# Antibody Fv Design Against an XRE-Family Transcriptional Regulator

The target was a DNA-binding transcriptional regulator of the XRE family, from Paenibacillaceae.

Target sequence: MLIWMLRSLMADRGIWSGAELARLLEERAGYRLSAPSISALLTQQPRQMKADTLDALCTALDCTPGELWRHTPRGQAEGA

Starting heavy (HC) and light (LC) variable domains, each numbered sequentially: VH: EVQLVESGGGLVQPGGSLRLSCAASGFTLSNSVVHWVRQAPGKGLEWVASILPGDGVTYYADSVKGRFTISADTSKNTAYLQMNSLRAEDTAVYYCARQSIFEPIFYWGQGTLVTVSS VL: DIQMTQSPSSLSASVGDRVTITCRASQSISSSLAWYQQKPGKAPKLLIYSASSLLSGVPSRFSGSRSGTDFTLTISSLQPEDFATYYCQQYGSRYITFGQGTKVEIK

This is the structural model for those sequences.
């Protein structure tokens, strides 16, 4: 199971809104996302993502892919 | 129209508890950041706590950490501030403020007065 | 924590005056700064966000600027309704802090 951690990683770094994220993507990663694309990332868990987008988000937020997509293996359970 | 209505303020003795509510309308709390900000009589603004209701993530000012708990019920579109172990220095008007997750724009309620006094 | 040093703490001015209020951040907050106006008994009203972005419906006599960690609110021609207390607010960290406030009084 993958958990999308974007908004919590942003808040931990003093980034409270999509407008601030868009600015950091351009400033730190040279990467532009449309306002609808930013909105989708903030309101939904993506089903798929381009490697370039993942790289840009990790660069802008100074995080790893595993911090952005927290993973719990399928079938993992306490005592299973 | 975006509206925030705080309630639950009042007079309480030191060591007592109060629960503040912030009822939201005109927007969905799950797409918001909610802040509590207080203002003591004749003083400036002091941030108290924040919550990301969709994510359940919370942040607290050092002055209230361990005594206050911010929470949200997205099904009721309402945020809460549980205040325990109240002290005289907690006397203030308590505002809730909403920020959209899209723009860094705060919308404020009218505030509710909390008085902590013997 | 990021401290916001706001100055002056108060000032007296006449209608028509240019008024300047400053905030200095103790460390970089980029442009994550807002300016608020507050009148007695009322909630703060947002004027400017992102250091220089004027909120829709706020009169154009209000402006904000940034130079490094120094931020300025300017009222180009003070009006009777502008007598209030003004606060800066940083949101460039997970802890939000406000300046101490500047009371603008009629001369």
């Amino acid at each position: 199971m993958l958990i999308w951690m974007l908004r919590s990683l942003m808040a931990d770094r003093g980034i409270w809104s999509g407008a601030e994220l868009a600015r950091l993507l351009e400033e730190r990663a040279g990467y532009r996302l449309s306002a609808p694309s930013i909105s989708a990332l903030l309101t939904q868990q993506p089903r798929q993502m381009k490697a370039d987008t993942l790289d840009a988000l990790c660069t802008a937020l100074d995080c790893t892919p595993g911090e952005l997509w927290r993973h719990t293996p399928r079938g993992q359970a306490e005592g299973a | 129209e975006v509206q925030l209505v705080e309630s639950g303020g009042g007079l309480v003795q030191p060591g007592g508890s109060l629960r503040l509510s912030c009822a939201a309308s005109g927007f969905t709390l799950s797409n918001s950041v909610v802040h509590w900000v207080r203002q003591a009589p004749g003083k400036g603004l002091e941030w108290v706590a924040s919550i990301l209701p969709g994510d359940g993530v919370t942040y607290y000012a050092d002055s209230v950490k361990g005594r206050f708990t911010i929470s949200a019920d997205t099904s009721k579109n309402t945020a809460y501030l549980q205040m325990n172990s109240l002290r005289a220095e907690d006397t203030a008007v308590y505002y809730c403020a909403r920020q959209s997750i899209f723009e860094p724009i705060f919308y404020w309620g009218q505030g509710t007065l909390v008085t902590v006094s013997s | 924590d990021i401290q916001m040093t706001q100055s002056p703490s108060s000032l007296s001015a006449s209608v028509g005056d240019r008024v300047t209020i400053t905030c200095r951040a103790s460390q970089s907050i980029s442009s994550s700064l807002a300016w608020y106006q507050q009148k007695p008994g009322k909630a703060p009203k947002l004027l400017i966000y992102s250091a220089s972005s004027l909120l829709s419906g706020v009169p154009s006599r209000f402006s904000g600027s940034r130079s490094g960690t120094d931020f300025t609110l300017t009222i180009s021609s003070l009006q009777p309704e502008d007598f209030a207390t003004y606060y800066c607010q940083q949101y460039g960290s997970r802890y939000i802090t406000f300046g101490q406030g500047t009371k603008v009084e009629i001369k």

Every structure and outcome described here was predicted by computation, and none was measured in a laboratory.

## 1. HC S100G and HC P104L

The first candidate, carrying HC S100G and P104L, was a poorer predicted binder than the starting design, which remained the working design. In CDR-H3, Ser100 had lain lightly against target Trp16 and Ser17, and Pro104 against target Ser17, Ala19 and Glu20. The candidate could not be placed reliably. Adding glycine and removing proline both increase backbone freedom, so the loop may have lost its shape.

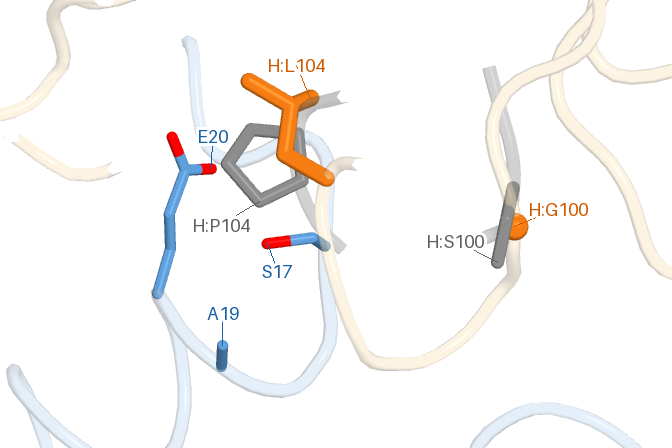
HC P104L and S100G beside target Ser17, Ala19 and Glu20, with old side chains in gray, new ones in orange and target residues in blue. Here and below, any dashes link polar atoms that lie close in one sampled model; some don't hold up in repeat predictions, and the text doesn't count them.

## 2. HC Q99H and LC R94I

Combining HC Q99H with LC R94I gave a weaker expected binder, and neither change was kept. HC His99 packed against target Trp16, where glutamine had hydrogen-bonded to the backbone. In CDR-L3, Ile94 gave up arginine's salt bridge to target Asp12 for packing on Trp16 and a backbone hydrogen bond with Ala11. HC His35 and Ser50 lost contact with Trp16, suggesting that the pocket around it had been disturbed.

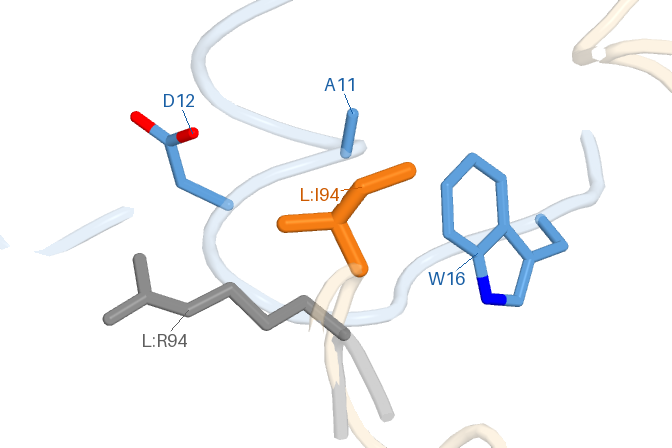
LC R94I with target Ala11, Asp12 and Trp16.

## 3. LC S31A and LC R94T

With LC S31A and R94T, the candidate was a better predicted binder and became the working design. In CDR-L1, Ala31 packed against target Arg23, whereas serine had made no steady contact, and neighbouring Ser30 gained a hydrogen bond to target Glu27. LC Thr94 replaced the salt bridge with hydrogen bonds to the backbone of target Ala11 and Asp12. A short polar side chain plausibly suited this helix end, although either change could have supplied the gain.

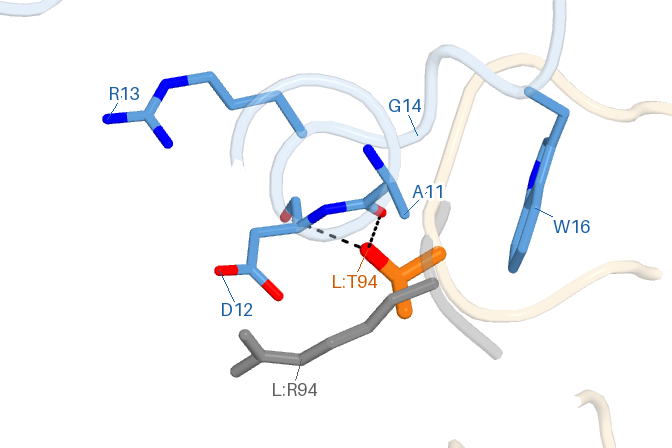
LC R94T beside target Ala11, Asp12, Arg13, Gly14 and Trp16.

## 4. HC P104K and LC T94E

HC P104K and LC T94E produced a far poorer predicted binder and were discarded. HC Pro104 had packed against target Glu20, and LC Thr94 had bonded to the target backbone, but no dependable complex emerged with their replacements. Glutamate cannot donate threonine's hydrogen bonds and may have been repelled by target Asp12. Loss of the proline could also have contributed.

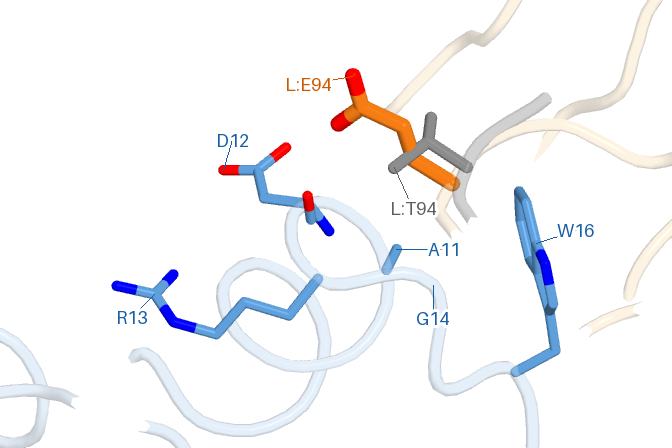
LC T94E, overlaid on the earlier design's pose, with target Ala11, Asp12, Arg13, Gly14 and Trp16.

## 5. LC S30Y and LC S50Q

The candidate bearing LC S30Y and S50Q was expected to bind more weakly and was not retained. Tyr30 exchanged serine's hydrogen bonds to target Arg23 and Glu27 for packing on Leu24, Glu27 and Arg28, with a hydrogen bond to Arg28. In CDR-L2, Gln50 bonded to target Arg23, where serine had only grazed Glu20. The broader contact apparently did not compensate for the original polar arrangement.

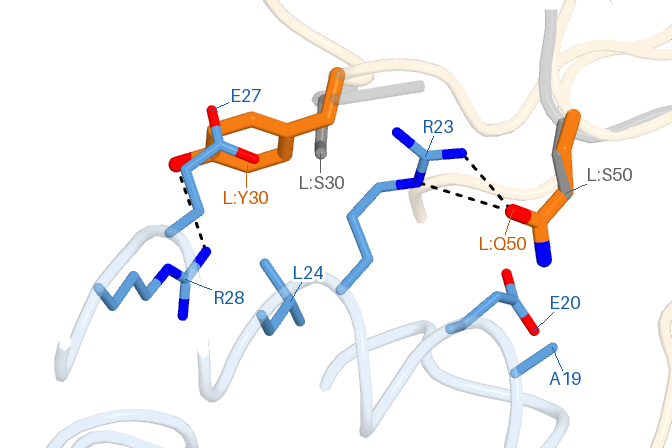
LC S30Y and S50Q with target Ala19, Glu20, Arg23, Leu24, Glu27 and Arg28.

## 6. HC P104E and LC T94I

Introducing HC P104E and LC T94I yielded a poorer predicted binder, leaving the working design unchanged. HC Glu104 formed a salt bridge with target Arg23 but lay close to the like charge of Glu20, against which proline had packed. LC Ile94 rested on target Asp12 and Trp16 without threonine's hydrogen bonds. New hydrogen bonds appeared elsewhere, while HC Asn31 lost target Arg7 and HC Ile101 lost Leu42. Repulsion and lost contacts may have outweighed the gains.

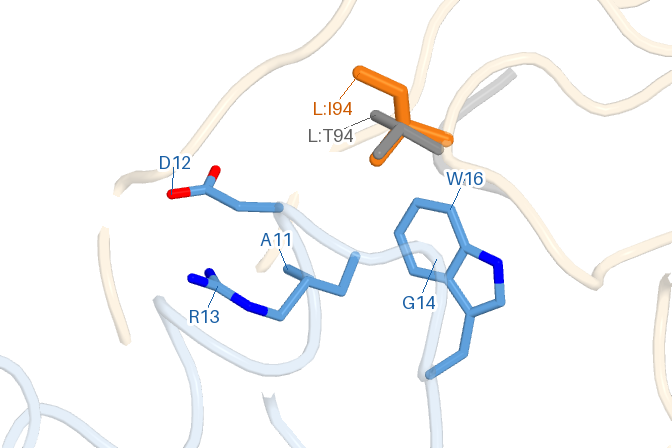
LC T94I near target Ala11, Asp12, Arg13, Gly14 and Trp16.

## 7. HC F102L and LC A31G

A weaker binder was also expected from HC F102L with LC A31G, and the pair was dropped. HC Leu102 preserved the backbone hydrogen bonds to target Gly18 and Ala19 and still touched Ser39, but no longer reached Leu42 and Thr43 as phenylalanine had. LC Gly31 lost alanine's packing on target Arg23, and the bond from LC Ser30 to that arginine disappeared. Both smaller residues probably left useful surface uncovered.

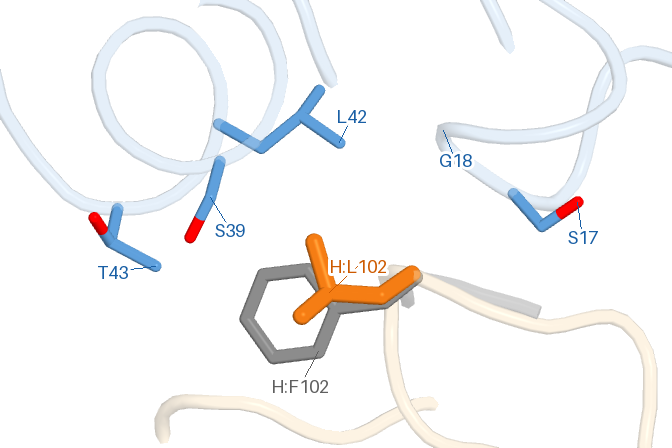
HC F102L with target Ser17, Gly18, Ser39, Leu42 and Thr43.

## 8. LC S32A and LC I96F

LC S32A and I96F left predicted binding essentially unchanged, so the working design stood. Ala32 lost serine's hydrogen bond to target Arg23. Phe96 packed against target Trp16, which isoleucine had only brushed, but HC His35 lost its own contact with that residue. The gains and losses may have cancelled, or each may have mattered little.

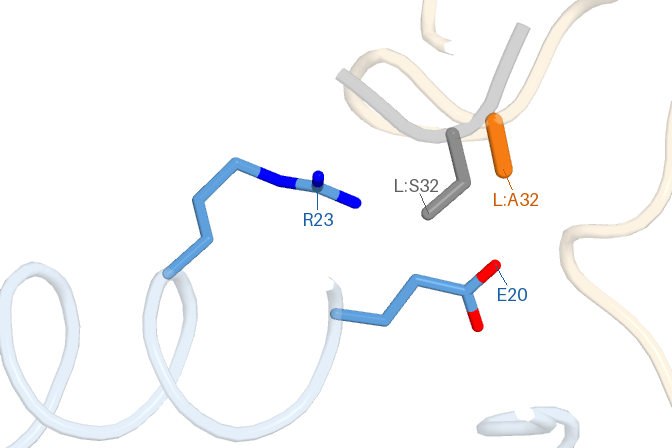
LC S32A beside target Glu20 and Arg23.

## 9. HC I101Y and HC P104R

Together, HC I101Y and P104R made a much poorer predicted binder, and neither was adopted. Ile101 had packed against target Arg7 and Leu42 and formed a backbone hydrogen bond with Gly18, while Pro104 had rested on Glu20. The candidate's position on the target was uncertain. Placing bulkier residues in this closely fitted loop may have prevented it from seating.

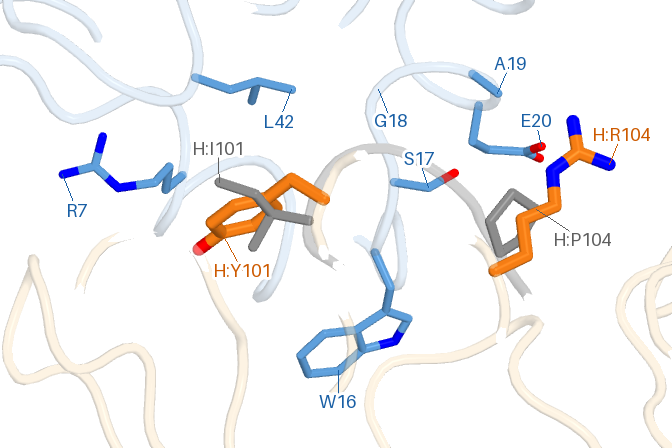
HC I101Y and P104R with target Arg7, Trp16, Ser17, Gly18, Ala19, Glu20 and Leu42.

## 10. LC S30Y and LC S93I

Pairing LC S30Y with S93I gave a far weaker expected binder, which was set aside. Ser30 had hydrogen-bonded to target Arg23 and Glu27, and the backbone of Ser93 to target Trp16. No reliable binding arrangement was found. Because Tyr30 had been accommodated in candidate 5, the branched Ile93 may have distorted CDR-L3, although this comparison did not isolate it.

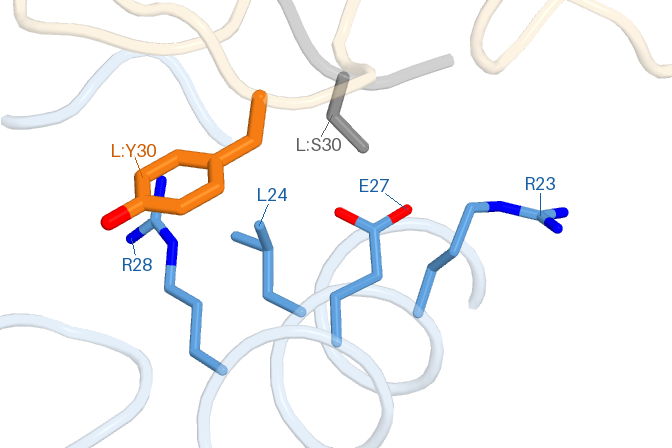
LC S30Y near target Arg23, Leu24, Glu27 and Arg28.

## 11. LC A31Q and LC S93M

The changes LC A31Q and S93M likewise resulted in a much poorer predicted binder and were not carried forward. Without a trustworthy complex, neither the packing of position 31 on target Arg23 nor the backbone bond from position 93 to Trp16 could be confirmed. Both changes lengthened a small side chain near the target, making crowding a plausible cause.

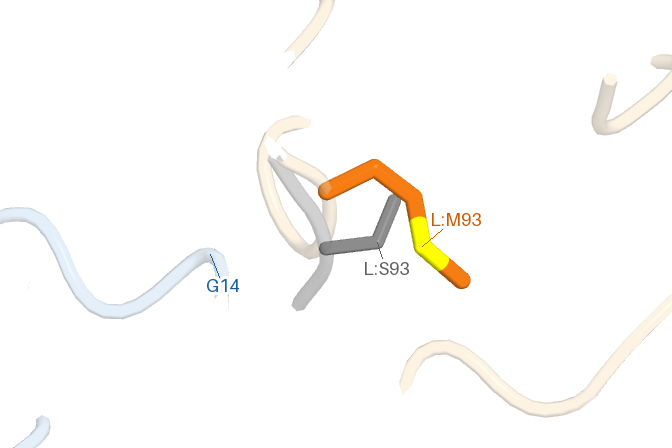
LC S93M beside target Gly14.

## 12. HC G54E and HC E103D

HC G54E with E103D was expected to be a stronger binder, and this candidate became the working design. In CDR-H2, Glu54 packed against target Arg7, which glycine had scarcely reached. An acidic group beside this arginine may have been favourable, although no new salt bridge was seen. HC Asp103, like the glutamate before it, only skimmed target Ser17 and Ala19, so the contacts did not reveal its contribution.

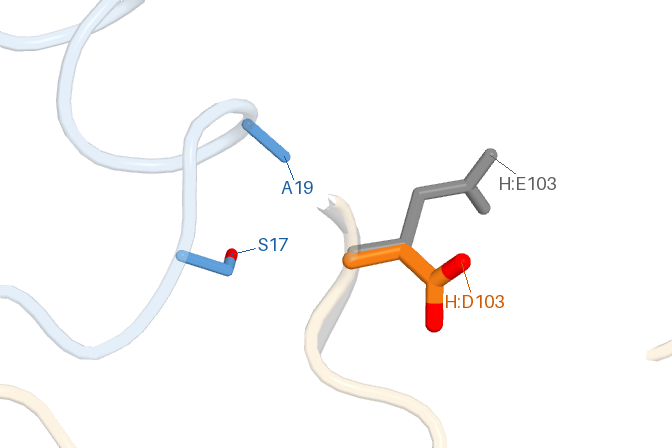
HC E103D with target Ser17 and Ala19.

## 13. HC I101W and LC Y91K

The candidate with HC I101W and LC Y91K was a far poorer predicted binder and was rejected. HC Trp101 retained isoleucine's contacts and also reached target Met10 and Trp16. LC Lys91 lay against Trp16 instead of packing on Glu20 as tyrosine had. Meanwhile, HC Leu52 lost target Trp16, HC Pro104 lost Glu20, and HC Phe102 lost its backbone bond to Ala19. The large ring, the new charge or both probably displaced neighbouring residues.

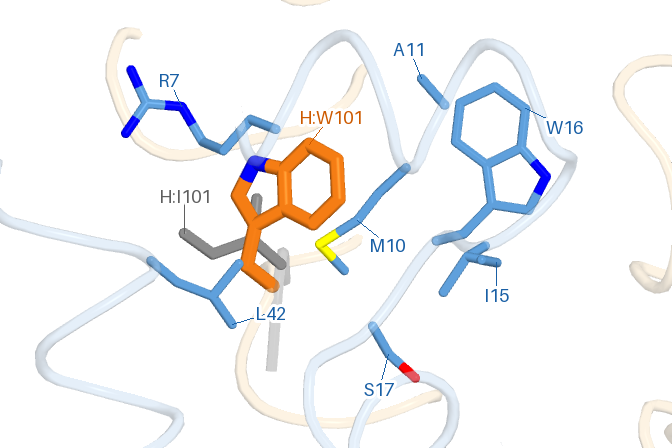
HC I101W among target Arg7, Met10, Ala11, Ile15, Trp16, Ser17 and Leu42.

## 14. LC S30T and LC T94I

Expected binding fell sharply with LC S30T and T94I, and the working design was retained. Thr30 kept its hydroxyl group but not serine's hydrogen bonds to target Arg23 and Glu27, perhaps because branching altered its orientation. Ile94 only brushed the target backbone at Ala11, Asp12 and Gly14, to which threonine had bonded in the working design. HC Gln99 and Pro104 also lost their contacts with target Trp16 and Glu20, respectively, suggesting a wider loosening.

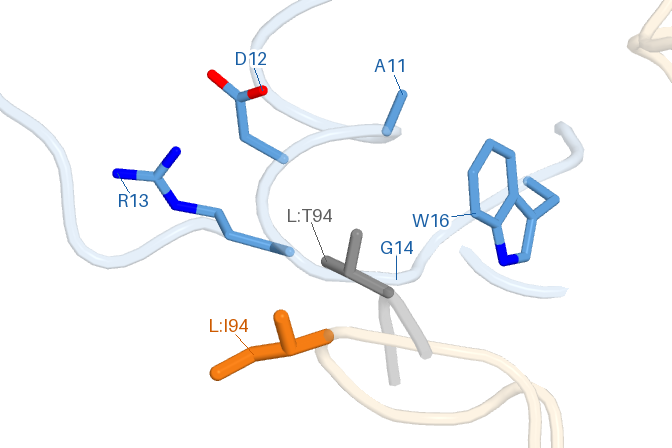
LC T94I with target Ala11, Asp12, Arg13, Gly14 and Trp16.

## 15. LC A31R and LC G92V

LC A31R and G92V gave a much weaker expected binder, so both were abandoned. Ala31 had packed against target Arg23, and Gly92 had lain lightly beside target Arg13 and Gly14. The candidate had no well-defined placement. Arginine may have been repelled by Arg23, while valine may have lacked the room or backbone flexibility that this loop required.

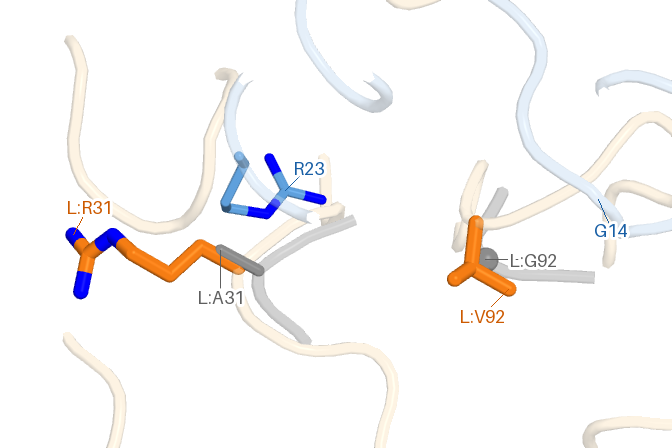
LC G92V and A31R, overlaid on the earlier design's pose, with target Gly14 and Arg23.

## 16. HC V57M and LC S30A

A far poorer predicted binder followed from HC V57M and LC S30A, and neither change was kept. In CDR-H2, Met57 extended valine's marginal contact with target Ser8 to Asp12 without packing firmly. LC Ala30 could not form serine's hydrogen bonds to target Arg23 and Glu27, and HC Gln99 lost its bond to Trp16. The missing hydroxyl was a likely cause, though it was not tested alone.

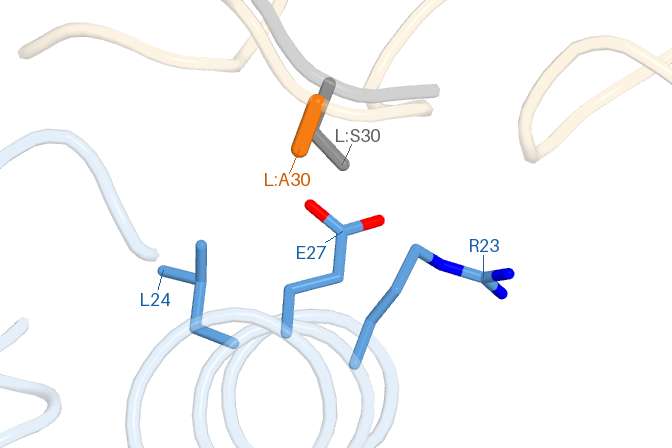
LC S30A beside target Arg23, Leu24 and Glu27.

## 17. HC Q99H and LC T94K

With HC Q99H and LC T94K, the candidate was expected to be a stronger binder and replaced the working design. HC His99 traded glutamine's hydrogen bond for packing on target Trp16, and HC Phe102 gained a backbone bond to Gly18. LC Lys94 gave up threonine's hydrogen bonds and packed against target Asp12, whose charge it may have complemented, although no salt bridge was seen. Unlike candidate 2, which combined His99 with Ile94 in an earlier background, this candidate kept HC His35 and Ser50 against Trp16.

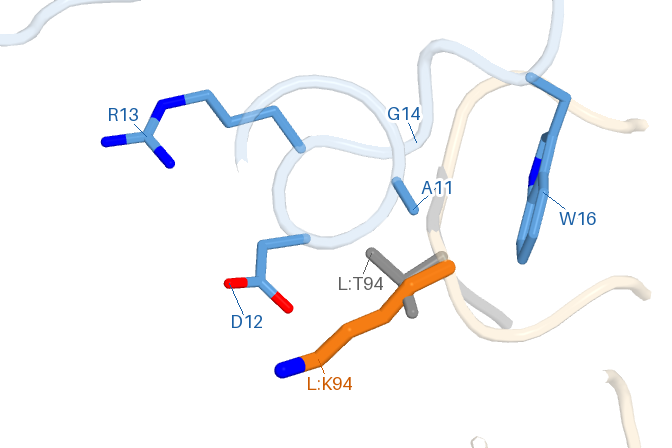
LC T94K with target Ala11, Asp12, Arg13, Gly14 and Trp16.

## The final design and the target's preferences

Candidate 17 was the best overall, a far better predicted binder than the starting design, with a confidently modelled interface. It carried HC G54E, Q99H and E103D and LC S31A and R94K.

Final sequences: VH: EVQLVESGGGLVQPGGSLRLSCAASGFTLSNSVVHWVRQAPGKGLEWVASILPEDGVTYYADSVKGRFTISADTSKNTAYLQMNSLRAEDTAVYYCARHSIFDPIFYWGQGTLVTVSS VL: DIQMTQSPSSLSASVGDRVTITCRASQSISASLAWYQQKPGKAPKLLIYSASSLLSGVPSRFSGSRSGTDFTLTISSLQPEDFATYYCQQYGSKYITFGQGTKVEIK

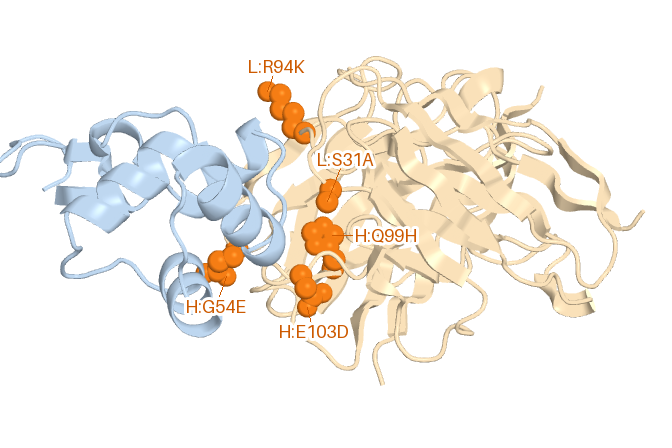
The whole final complex, with the target in pale blue, the binder in pale orange and side chains that differ from the start as orange spheres.

Because changes were always made in pairs, preferences at single positions remained inferences. The predictions favoured enclosing target Trp16 with HC Val33, His35, Ser50, Leu52, Tyr59 and His99. Target Arg7 suited acidic partners, with HC Asp55 forming a salt bridge and Glu54 packing alongside. Target Asp12 was held by hydrogen bonds from HC Tyr59 and suited a polar or basic residue at LC position 94, such as threonine or lysine.

In CDR-H3, the predictions favoured backbone bonding to target Gly18 and Ala19, with a medium-sized aliphatic Ile101 and an aromatic Phe102 covering Ser39, Leu42 and Thr43. HC Pro104 and LC Tyr91 packed on target Glu20. Near target Arg23 and Glu27, small residues were preferred, particularly a hydrogen-bonding LC Ser30 and a compact LC Ala31.

The predictions argued against replacing HC Pro104 or LC Ser30, placing a large ring at HC position 101, enlarging LC Ala31, Gly92 or Ser93, and putting isoleucine or glutamate at LC position 94.